Nanobody replacements against a putative restriction endonuclease domain-containing protein

The target is a putative restriction endonuclease domain-containing protein from Chloroflexota.

Target sequence: MRIGHMASDPVKRHWTVEEYLAYEEETGVKHEYLDGDIFAMSGGSGDHALITMNCGIEIGSQIRGSNCKAYSSDLKIKISNNRYVYPDLSVVCGETQYADDNNSILLNPIMVVEVISPSSASYDRLQKSEYYRSLPSLQIYLILEQDKPFAQLWSRREDGWLLQDFSGLDATLPLTAIDCTLPLSEVYRGVELS

Starting nanobody (VHH), numbered sequentially along the chain: EVQLVESGGGVVQPGRSLRLSCAASGFTISSYFMHWVRQAPGKGLEWIGNIFKRGKTYYNPSLKSLVTISRDDSTNTLYLQMNSLRAEDTAIYYCARVGPFILGGILDYDFDSWGKGTLVTVSS

Modelled complex:
Amino acid sequence: MRIGHMASDPVKRHWTVEEYLAYEEETGVKHEYLDGDIFAMSGGSGDHALITMNCGIEIGSQIRGSNCKAYSSDLKIKISNNRYVYPDLSVVCGETQYADDNNSILLNPIMVVEVISPSSASYDRLQKSEYYRSLPSLQIYLILEQDKPFAQLWSRREDGWLLQDFSGLDATLPLTAIDCTLPLSEVYRGVELS
Amino acid sequence: EVQLVESGGGVVQPGRSLRLSCAASGFTISSYFMHWVRQAPGKGLEWIGNIFKRGKTYYNPSLKSLVTISRDDSTNTLYLQMNSLRAEDTAIYYCARVGPFILGGILDYDFDSWGKGTLVTVSS
């Protein structure tokens, strides 16, 4: 039983970026920061982890010998002064630019990948895609579903963004901006699908 | 048993200063994130500020110039200094402890212990 708690009346408040960054450092728990709200990053399922690793293997093997690098979910990305995120995978081509002296906050990803987990906090997927699409360096935003072989691929074009849906293990995603292709059969390798 | 007991409230004139205390027992105050929250009559809960385990403080931007949070680890006591009090500062003032697990961005569900509050009435 909680004592002294105002259980039905949430305490609303705005986090500053400074408090958010200090809170992450002190707790050791990664949080995303979106316009004054913070969201804890919880561990994913085994399938989430496997899909993420499969993407990293497939993309990483194809970008060897280029000026591109892939980074894990441990690298925070600053989208704007008020938006900080941890995508499951990010790719940088050329010189990696950081917001901080510790090289821990990435500024210039060309690609990010997010694997949607059923246990994730509810986000407005359309809202988050708008945040990513506002990042000048970004050319590719990839959303993968955990429970079925399905991908939504956002690709930057001269006058906007193209969204393509890919469904089924036979599908292959064109990652043209990084000279890669991504077969869904490789993304979902070893995942038990219904 | 975890207990938080606020004191120092009362009736004060506008423009005056007031320091509230929160005596903690059953736990070490420097091992937790500690907060001050208030509730004005007919209003929801308003976050005032906090103090981190290592002693850094953060404040509601609308109150930042008016309040100071401090902690005395030797007496296990949290303080709220309020300056230039106004009628709108009339409220019940609570101290609260955040539990050992914090999930999500809003701390209202993560407070596991609250005091009973101390009433501050600012009247002309």
């Amino acid at each position: 039983m909680r004592i002294g708690h105002m259980a039905s009346d949430p305490v609303k408040r705005h986090w500053t970026v400074e408090e958010y960054l200090a809170y992450e450092e002190e707790t050791g728990v990664k949080h995303e920061y979106l316009d004054g709200d913070i969201f804890a990053m919880s561990g994913g399922s085994g399938d989430h982890a496997l899909i993420t690793m499969n993407c990293g293997i497939e993309i990483g093997s194809q970008i060897r010998g280029s000026n591109c690098k892939a980074y894990s979910s441990d690298l925070k990305i600053k989208i704007s002064n008020n938006r900080y995120v941890y995508p499951d995978l990010s790719v940088v081509c050329g010189e990696t630019q950081y917001a901080d002296d510790n090289n821990s906050i990435l500024l210039n990803p060309i690609m990010v990948v997010e694997v949607i987990s059923p246990s994730s906090a509810s986000y407005d997927r359309l809202q988050k895609s708008e945040y990513y699409r506002s990042l000048p360096s970004l050319q590719i935003y990839l959303i993968l579903e955990q429970d079925k072989p399905f991908a939504q691929l956002w690709s930057r074009r001269e006058d906007g963004w193209l969204l393509q849906d890919f469904s089924g293990l036979d599908a292959t995603l064109p990652l043209t901006a990084i000279d890669c292709t991504l077969p869904l059969s490789e993304v979902y390798r070893g995942v038990e699908l219904s | 048993e975890v207990q938080l007991v606020e004191s120092g409230g009362g009736v004060v004139q506008p423009g005056r200063s007031l320091r509230l205390s929160c005596a903690a027992s059953g736990f070490t105050i420097s091992s937790y994130f500690m907060h001050w929250v208030r509730q004005a009559p007919g209003k929801g809960l308003e976050w005032i500020g906090n103090i981190f385990k290592r002693g850094k403080t953060y404040y509601n931007p609308s109150l930042k110039s008016l309040v100071t949070i401090s902690r005395d680890d030797s007496t296990n006591t949290l303080y709220l200094q309020m300056n230039s009090l106004r009628a709108e500062d009339t409220a019940i003032y609570y101290c609260a402890r955040v539990g050992p697990f914090i999930l999500g961005g809003i701390l209202d569900y993560d407070f596991d212990s609250w005091g009973k509050g101390t009433l501050v009435t600012v009247s002309s």

Nothing here has been tested at the bench: all structures and all effects on binding are computed.

1. What does F52→T, in the binder's CDR2, do to the starting design?

Prediction: It is predicted to weaken binding greatly. F52 lies against E19, A22, Y23 and E26 along a target helix, whereas the threonine design cannot be placed reliably on the target. A short, polar side chain probably cannot cover the surface that the ring spans. The starting design remains the template, meaning the best design so far, on which the next is built.

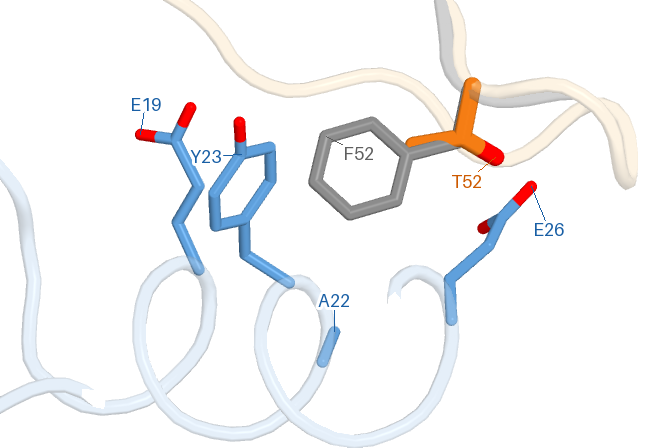
F52→T laid onto the template's pose, with the old side chain gray, the new one orange, and target E19, A22, Y23 and E26 blue. Only one of the repeated predictions is pictured each time, with dashes for its possible hydrogen bonds; the text counts only contacts that most of the models share.

2. How does the binder fare with I102→V and G105→Y, both in CDR3?

Prediction: Binding is predicted to stay about the same. I102 rests on target Y23, but the shorter valine finds no lasting contact. G105 only grazes target I38 and F39, while tyrosine settles against F39, and the binder shifts position. A loss at one site may offset a gain at the other. Neither replacement is kept.

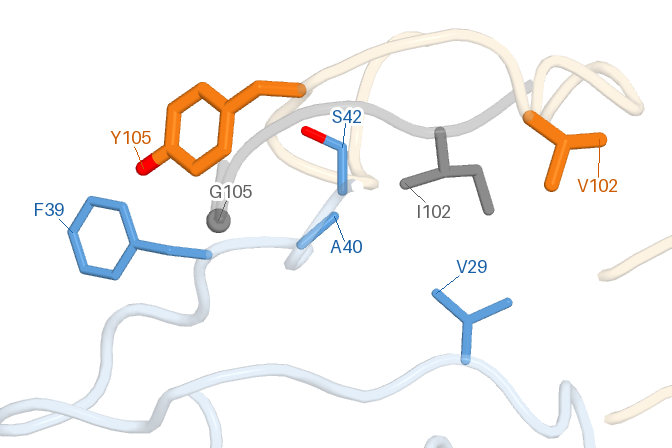
G105→Y and I102→V, with the old binder laid onto the new pose, near target V29, F39, A40 and S42.

3. What follows from Y58→K in CDR2?

Prediction: This replacement is predicted to diminish binding sharply. Y58 covers target E19 and A22, and with lysine no dependable complex emerges. Although a positive charge might seem suited to E19, the result suggests that a flat ring against the helix matters more. The template is unchanged.

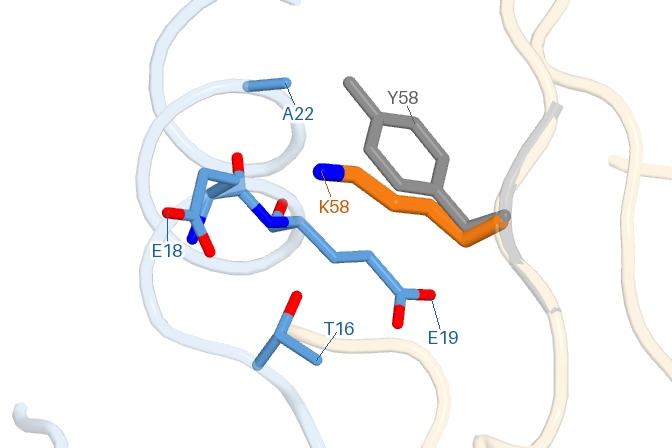
Y58→K laid onto the template's pose, beside target T16, E18, E19 and A22.

4. And Y58→N, a small, neutral side chain at the same position?

Prediction: Asparagine is also predicted to weaken binding greatly. The design has no trustworthy placement, so nothing can be said of new contacts. Like lysine, asparagine lacks the broad aromatic face that tyrosine presents to target E19 and A22, a plausible reason for both results. The template keeps Y58.

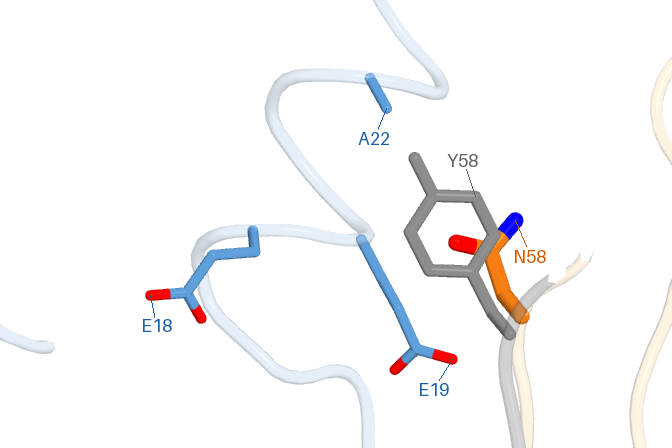
Y58→N with target E18, E19 and A22.

5. What is the effect of F52→W, which enlarges this CDR2 ring?

Prediction: The replacement is predicted to diminish binding severely. The fit of F52 among target E19, A22, Y23 and E26 gives way to an uncertain arrangement. Tryptophan may be too bulky here, and together with threonine it suggests that the site selects for size and shape. F52 stays.

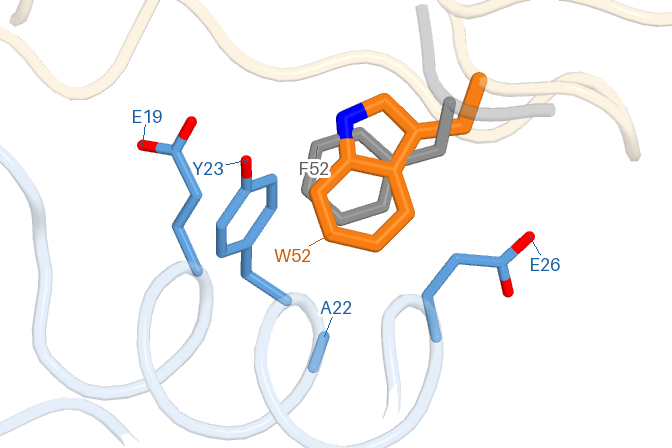
F52→W among target E19, A22, Y23 and E26.

6. What happens when CDR2 takes both R54→E and Y58→P?

Prediction: Together they are predicted to weaken binding by a wide margin. In the template, R54 leans on target E26 and forms a backbone hydrogen bond to it, while Y58 covers target E19 and A22. The new design has no reliable bound position. Glutamate may repel the acidic helix, and proline removes the aromatic ring and may distort the backbone, but their effects cannot be separated. Both are dropped.

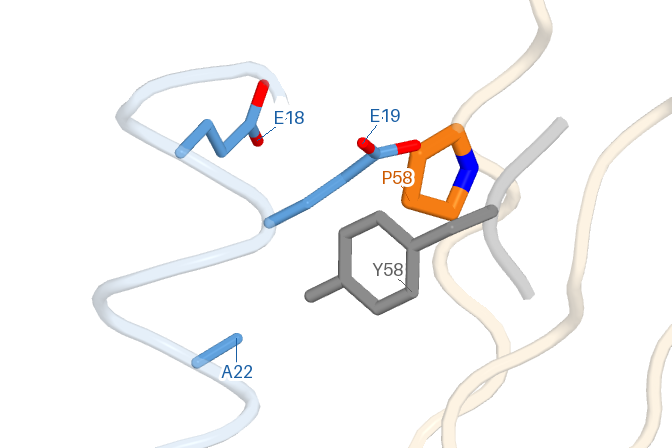
Y58→P beside target E18, E19 and A22.

7. How do F33→Y in CDR1 and G104→Y in CDR3 affect the design?

Prediction: The pair is predicted to diminish binding greatly. F33 nestles against target Y23, E26 and T27, and G104 just brushes target A40; after the replacements, the complex is too uncertain to read. An added hydroxyl could crowd the first site, or a large ring could obstruct the loop at the second. The template stands.

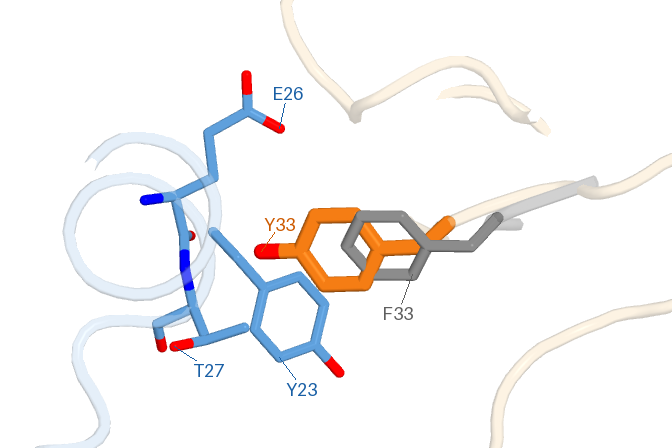
F33→Y with target Y23, E26 and T27.

8. What if F33→Y comes with G105→L in CDR3 instead?

Prediction: This combination, too, is predicted to weaken binding sharply. Neither the helix contacts of F33 nor the faint touch of G105 on target I38 and F39 can be traced in the poorly defined complex. Suspicion falls on the shared F33→Y, especially as position 105 accepts tyrosine in design 2, but it is not tested alone. Neither replacement carries forward.

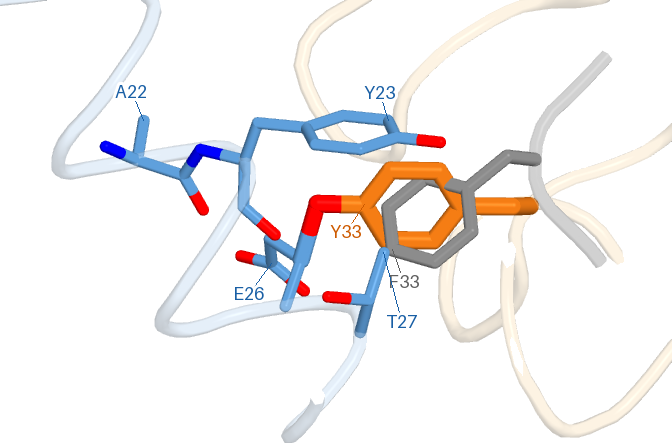
F33→Y near target A22, Y23, E26 and T27.

9. What comes of two leucines, R54→L in CDR2 and G104→L in CDR3?

Prediction: They are predicted to diminish binding severely. The template has R54 against target E26 and G104 close to target A40, while this design finds no convincing placement. Losing a positive charge beside E26 would fit design 6 as well, and losing a small, flexible glycine would fit design 7. Either could be responsible, and the template keeps both original residues.

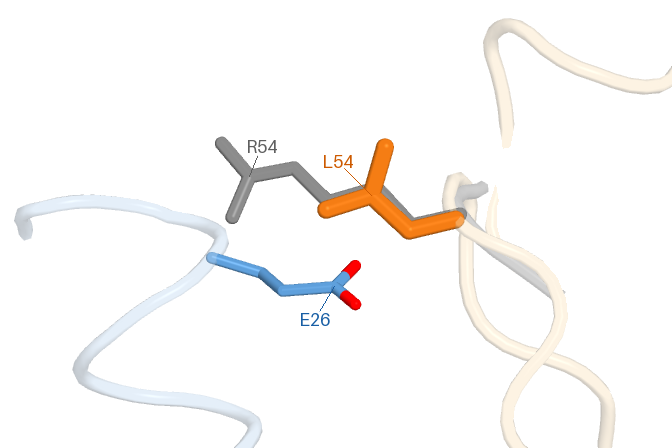
R54→L next to target E26.

10. How does K53→R, an exchange of positive residues in CDR2, compare with the template?

Prediction: It is predicted to strengthen binding. K53 makes a backbone hydrogen bond to target E26. Arginine preserves it and adds a hydrogen bond to the backbone of E26 as the binder shifts. Its longer reach and branched hydrogen-bonding tip probably allow the extra link. This design becomes the template.

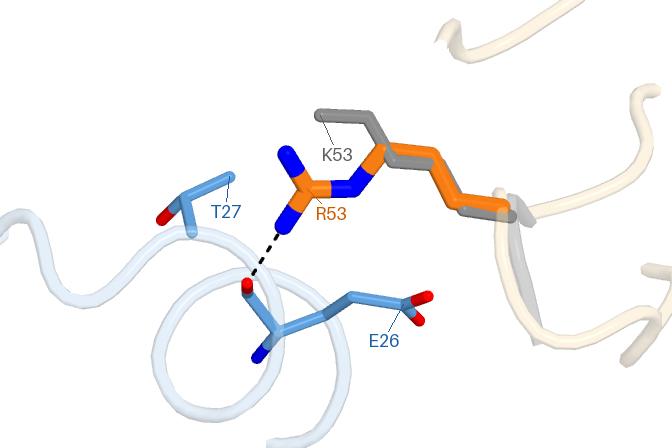
K53→R with target E26 and T27.

11. What do F52→R in CDR2 and I106→P in CDR3 do to this template?

Prediction: The two are predicted to weaken binding greatly. Beforehand, F52 sits on the target helix and I106 lightly touches target F39; afterwards, no bound arrangement is credible. Arginine may be a poor substitute for the snug phenyl ring despite the nearby target E19 and E26, in keeping with the other replacements of F52. Proline could also disturb CDR3. Neither is adopted.

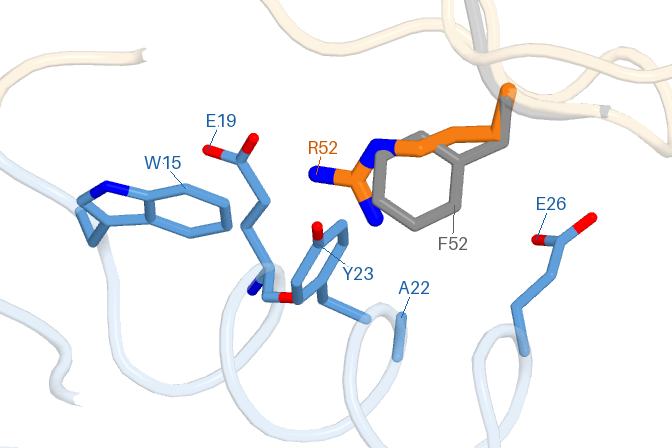
F52→R laid onto the template's pose, among target W15, E19, A22, Y23 and E26.

12. What results from pairing F33→Y in CDR1 with F111→E in CDR3?

Prediction: This pairing is predicted to diminish binding sharply. In the template, F33 meets target Y23, E26 and T27, and F111 rests on target V11. The altered binder cannot be positioned with confidence. Glutamate would put a charge against a nonpolar valine, though F33→Y, present in two earlier designs with the same outcome, could account for the loss. The template is retained.

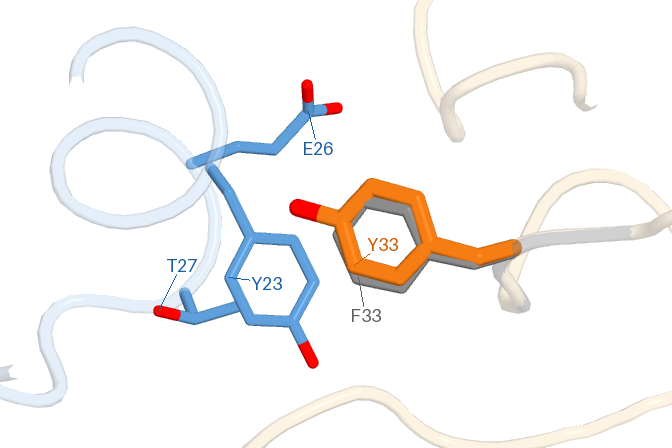
F33→Y laid onto the template's pose, beside target Y23, E26 and T27.

13. What does L107→V in CDR3 do on its own?

Prediction: It is predicted to leave binding essentially unchanged. L107 only skims target I38, whereas valine forms a backbone-to-backbone hydrogen bond with I38 and lies against target I38, F39 and A40. The binder shifts, its F101 reaches target V29, and its G104 and G105 pair with the backbone of target A40. Valine's preference for extended backbones may suit this target strand, but the contacts do not explain why no gain follows. The template keeps L107.

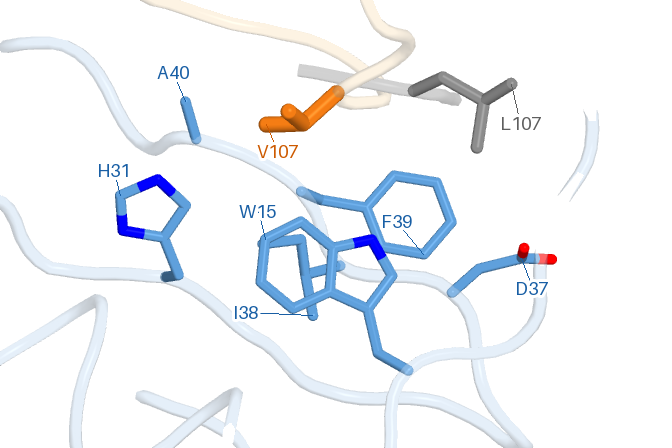
L107→V with target W15, H31, D37, I38, F39 and A40.

14. What happens with R53→K, returning lysine to CDR2, alongside D110→S in CDR3?

Prediction: Binding is predicted to hold about level. Lysine keeps the backbone hydrogen bond to target E26 but loses arginine's additional one, and neither residue at binder position 110 has a steady target contact. Given design 10, a decline might be expected; serine may compensate, but the contacts do not show how. R53 and D110 stay in the template.

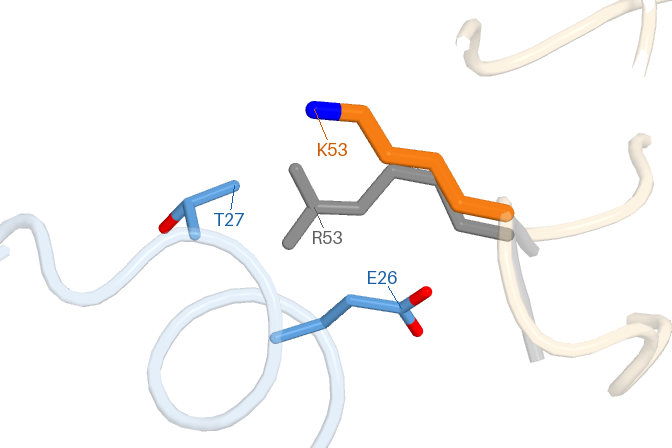
R53→K beside target E26 and T27.

15. How does the design respond to K56→R in CDR2 and F101→I in CDR3?

Prediction: These replacements are predicted to boost binding. Neither original residue engages the target consistently. R56 now grazes target A22, I101 fits against target T27 and V29, and binder L107 settles onto target I38. The branched isoleucine may suit this small, largely nonpolar patch, although the credit cannot be divided between the replacements. Both enter the template.

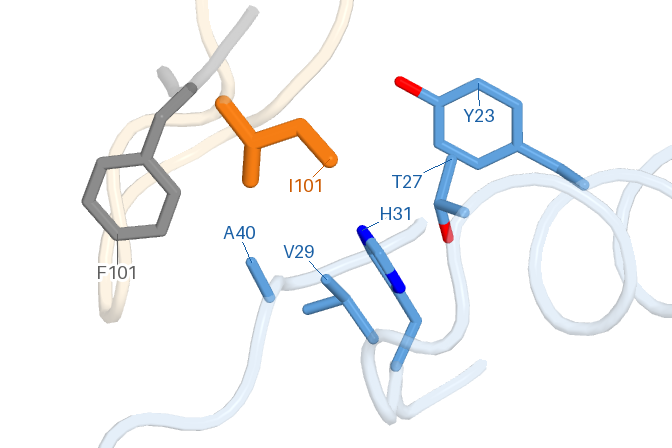
F101→I near target Y23, T27, V29, H31 and A40.

16. What is the effect of V98→Q together with L107→V, both in CDR3?

Prediction: The pair is predicted to strengthen binding. V98 has no lasting target contact, while the longer, polar glutamine hydrogen-bonds to target Y23. V107 stays against target I38 and adds a backbone-to-backbone hydrogen bond with it. Elsewhere, binder R53 closes onto target E26 and binder I106 onto target D37. Since L107→V alone is neutral in design 13, the gain may come from glutamine or from the combination, though the template also differs. Both are kept.

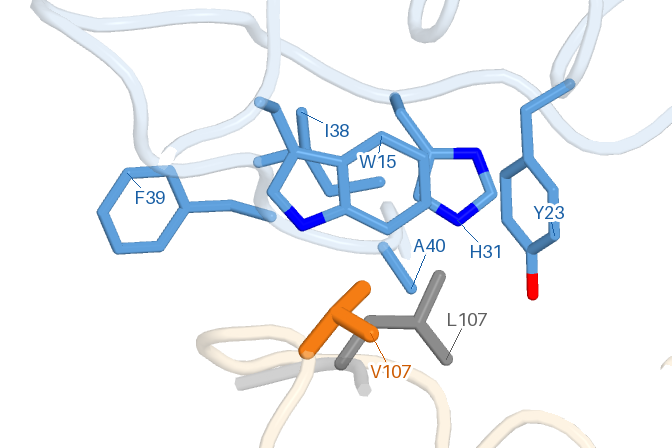
L107→V among target W15, Y23, H31, I38, F39 and A40.

Design 16 is the best overall. Its replacements, K53→R, K56→R, V98→Q, F101→I and L107→V, are together predicted to boost binding greatly over the starting design, and its interface is modelled with confidence.

Final sequence: EVQLVESGGGVVQPGRSLRLSCAASGFTISSYFMHWVRQAPGKGLEWIGNIFRRGRTYYNPSLKSLVTISRDDSTNTLYLQMNSLRAEDTAIYYCARQGPIILGGIVDYDFDSWGKGTLVTVSS

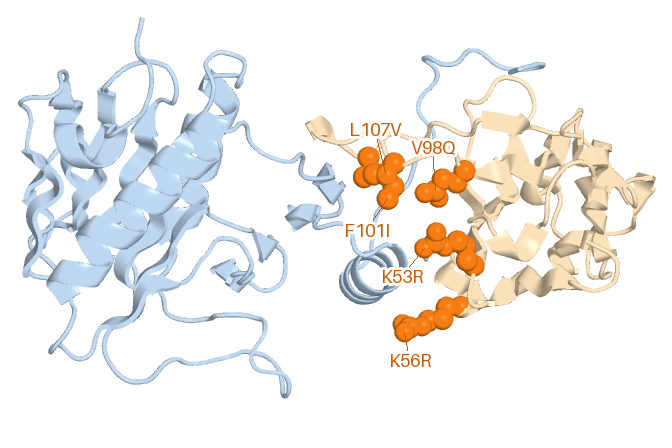
The whole final complex, with the target pale blue, the binder pale orange and the side chains that differ from the start as orange spheres.

What does this target want from a binder?

The predictions favor aromatic side chains against the target helix from E18 to T27: phenylalanine at binder positions 33 and 52, and tyrosine at 58. Around these rings, they favor positive and polar partners. In the final model, binder R53 and R54 form salt bridges with target E26, and binder R56 forms one with target E25. Binder N50 and Q98 hydrogen-bond to target E19 and Y23, respectively.

In CDR3, the favored design places isoleucine at 101 against target T27 and V29, then follows the target strand, pairing its backbone with A40 through binder G104 and G105, and with I38 through binder V107. Binder V37, L45, W47 and F111 supply a nonpolar surround for target V11.

The predictions argue most directly against shrinking or enlarging binder F52 and against trading Y58 for a polar or charged residue without a ring. Tyrosine at 33, loss of arginine at 54, bulk at 104, proline at 106 and glutamate at 111 also look best avoided, though each appears only alongside another replacement.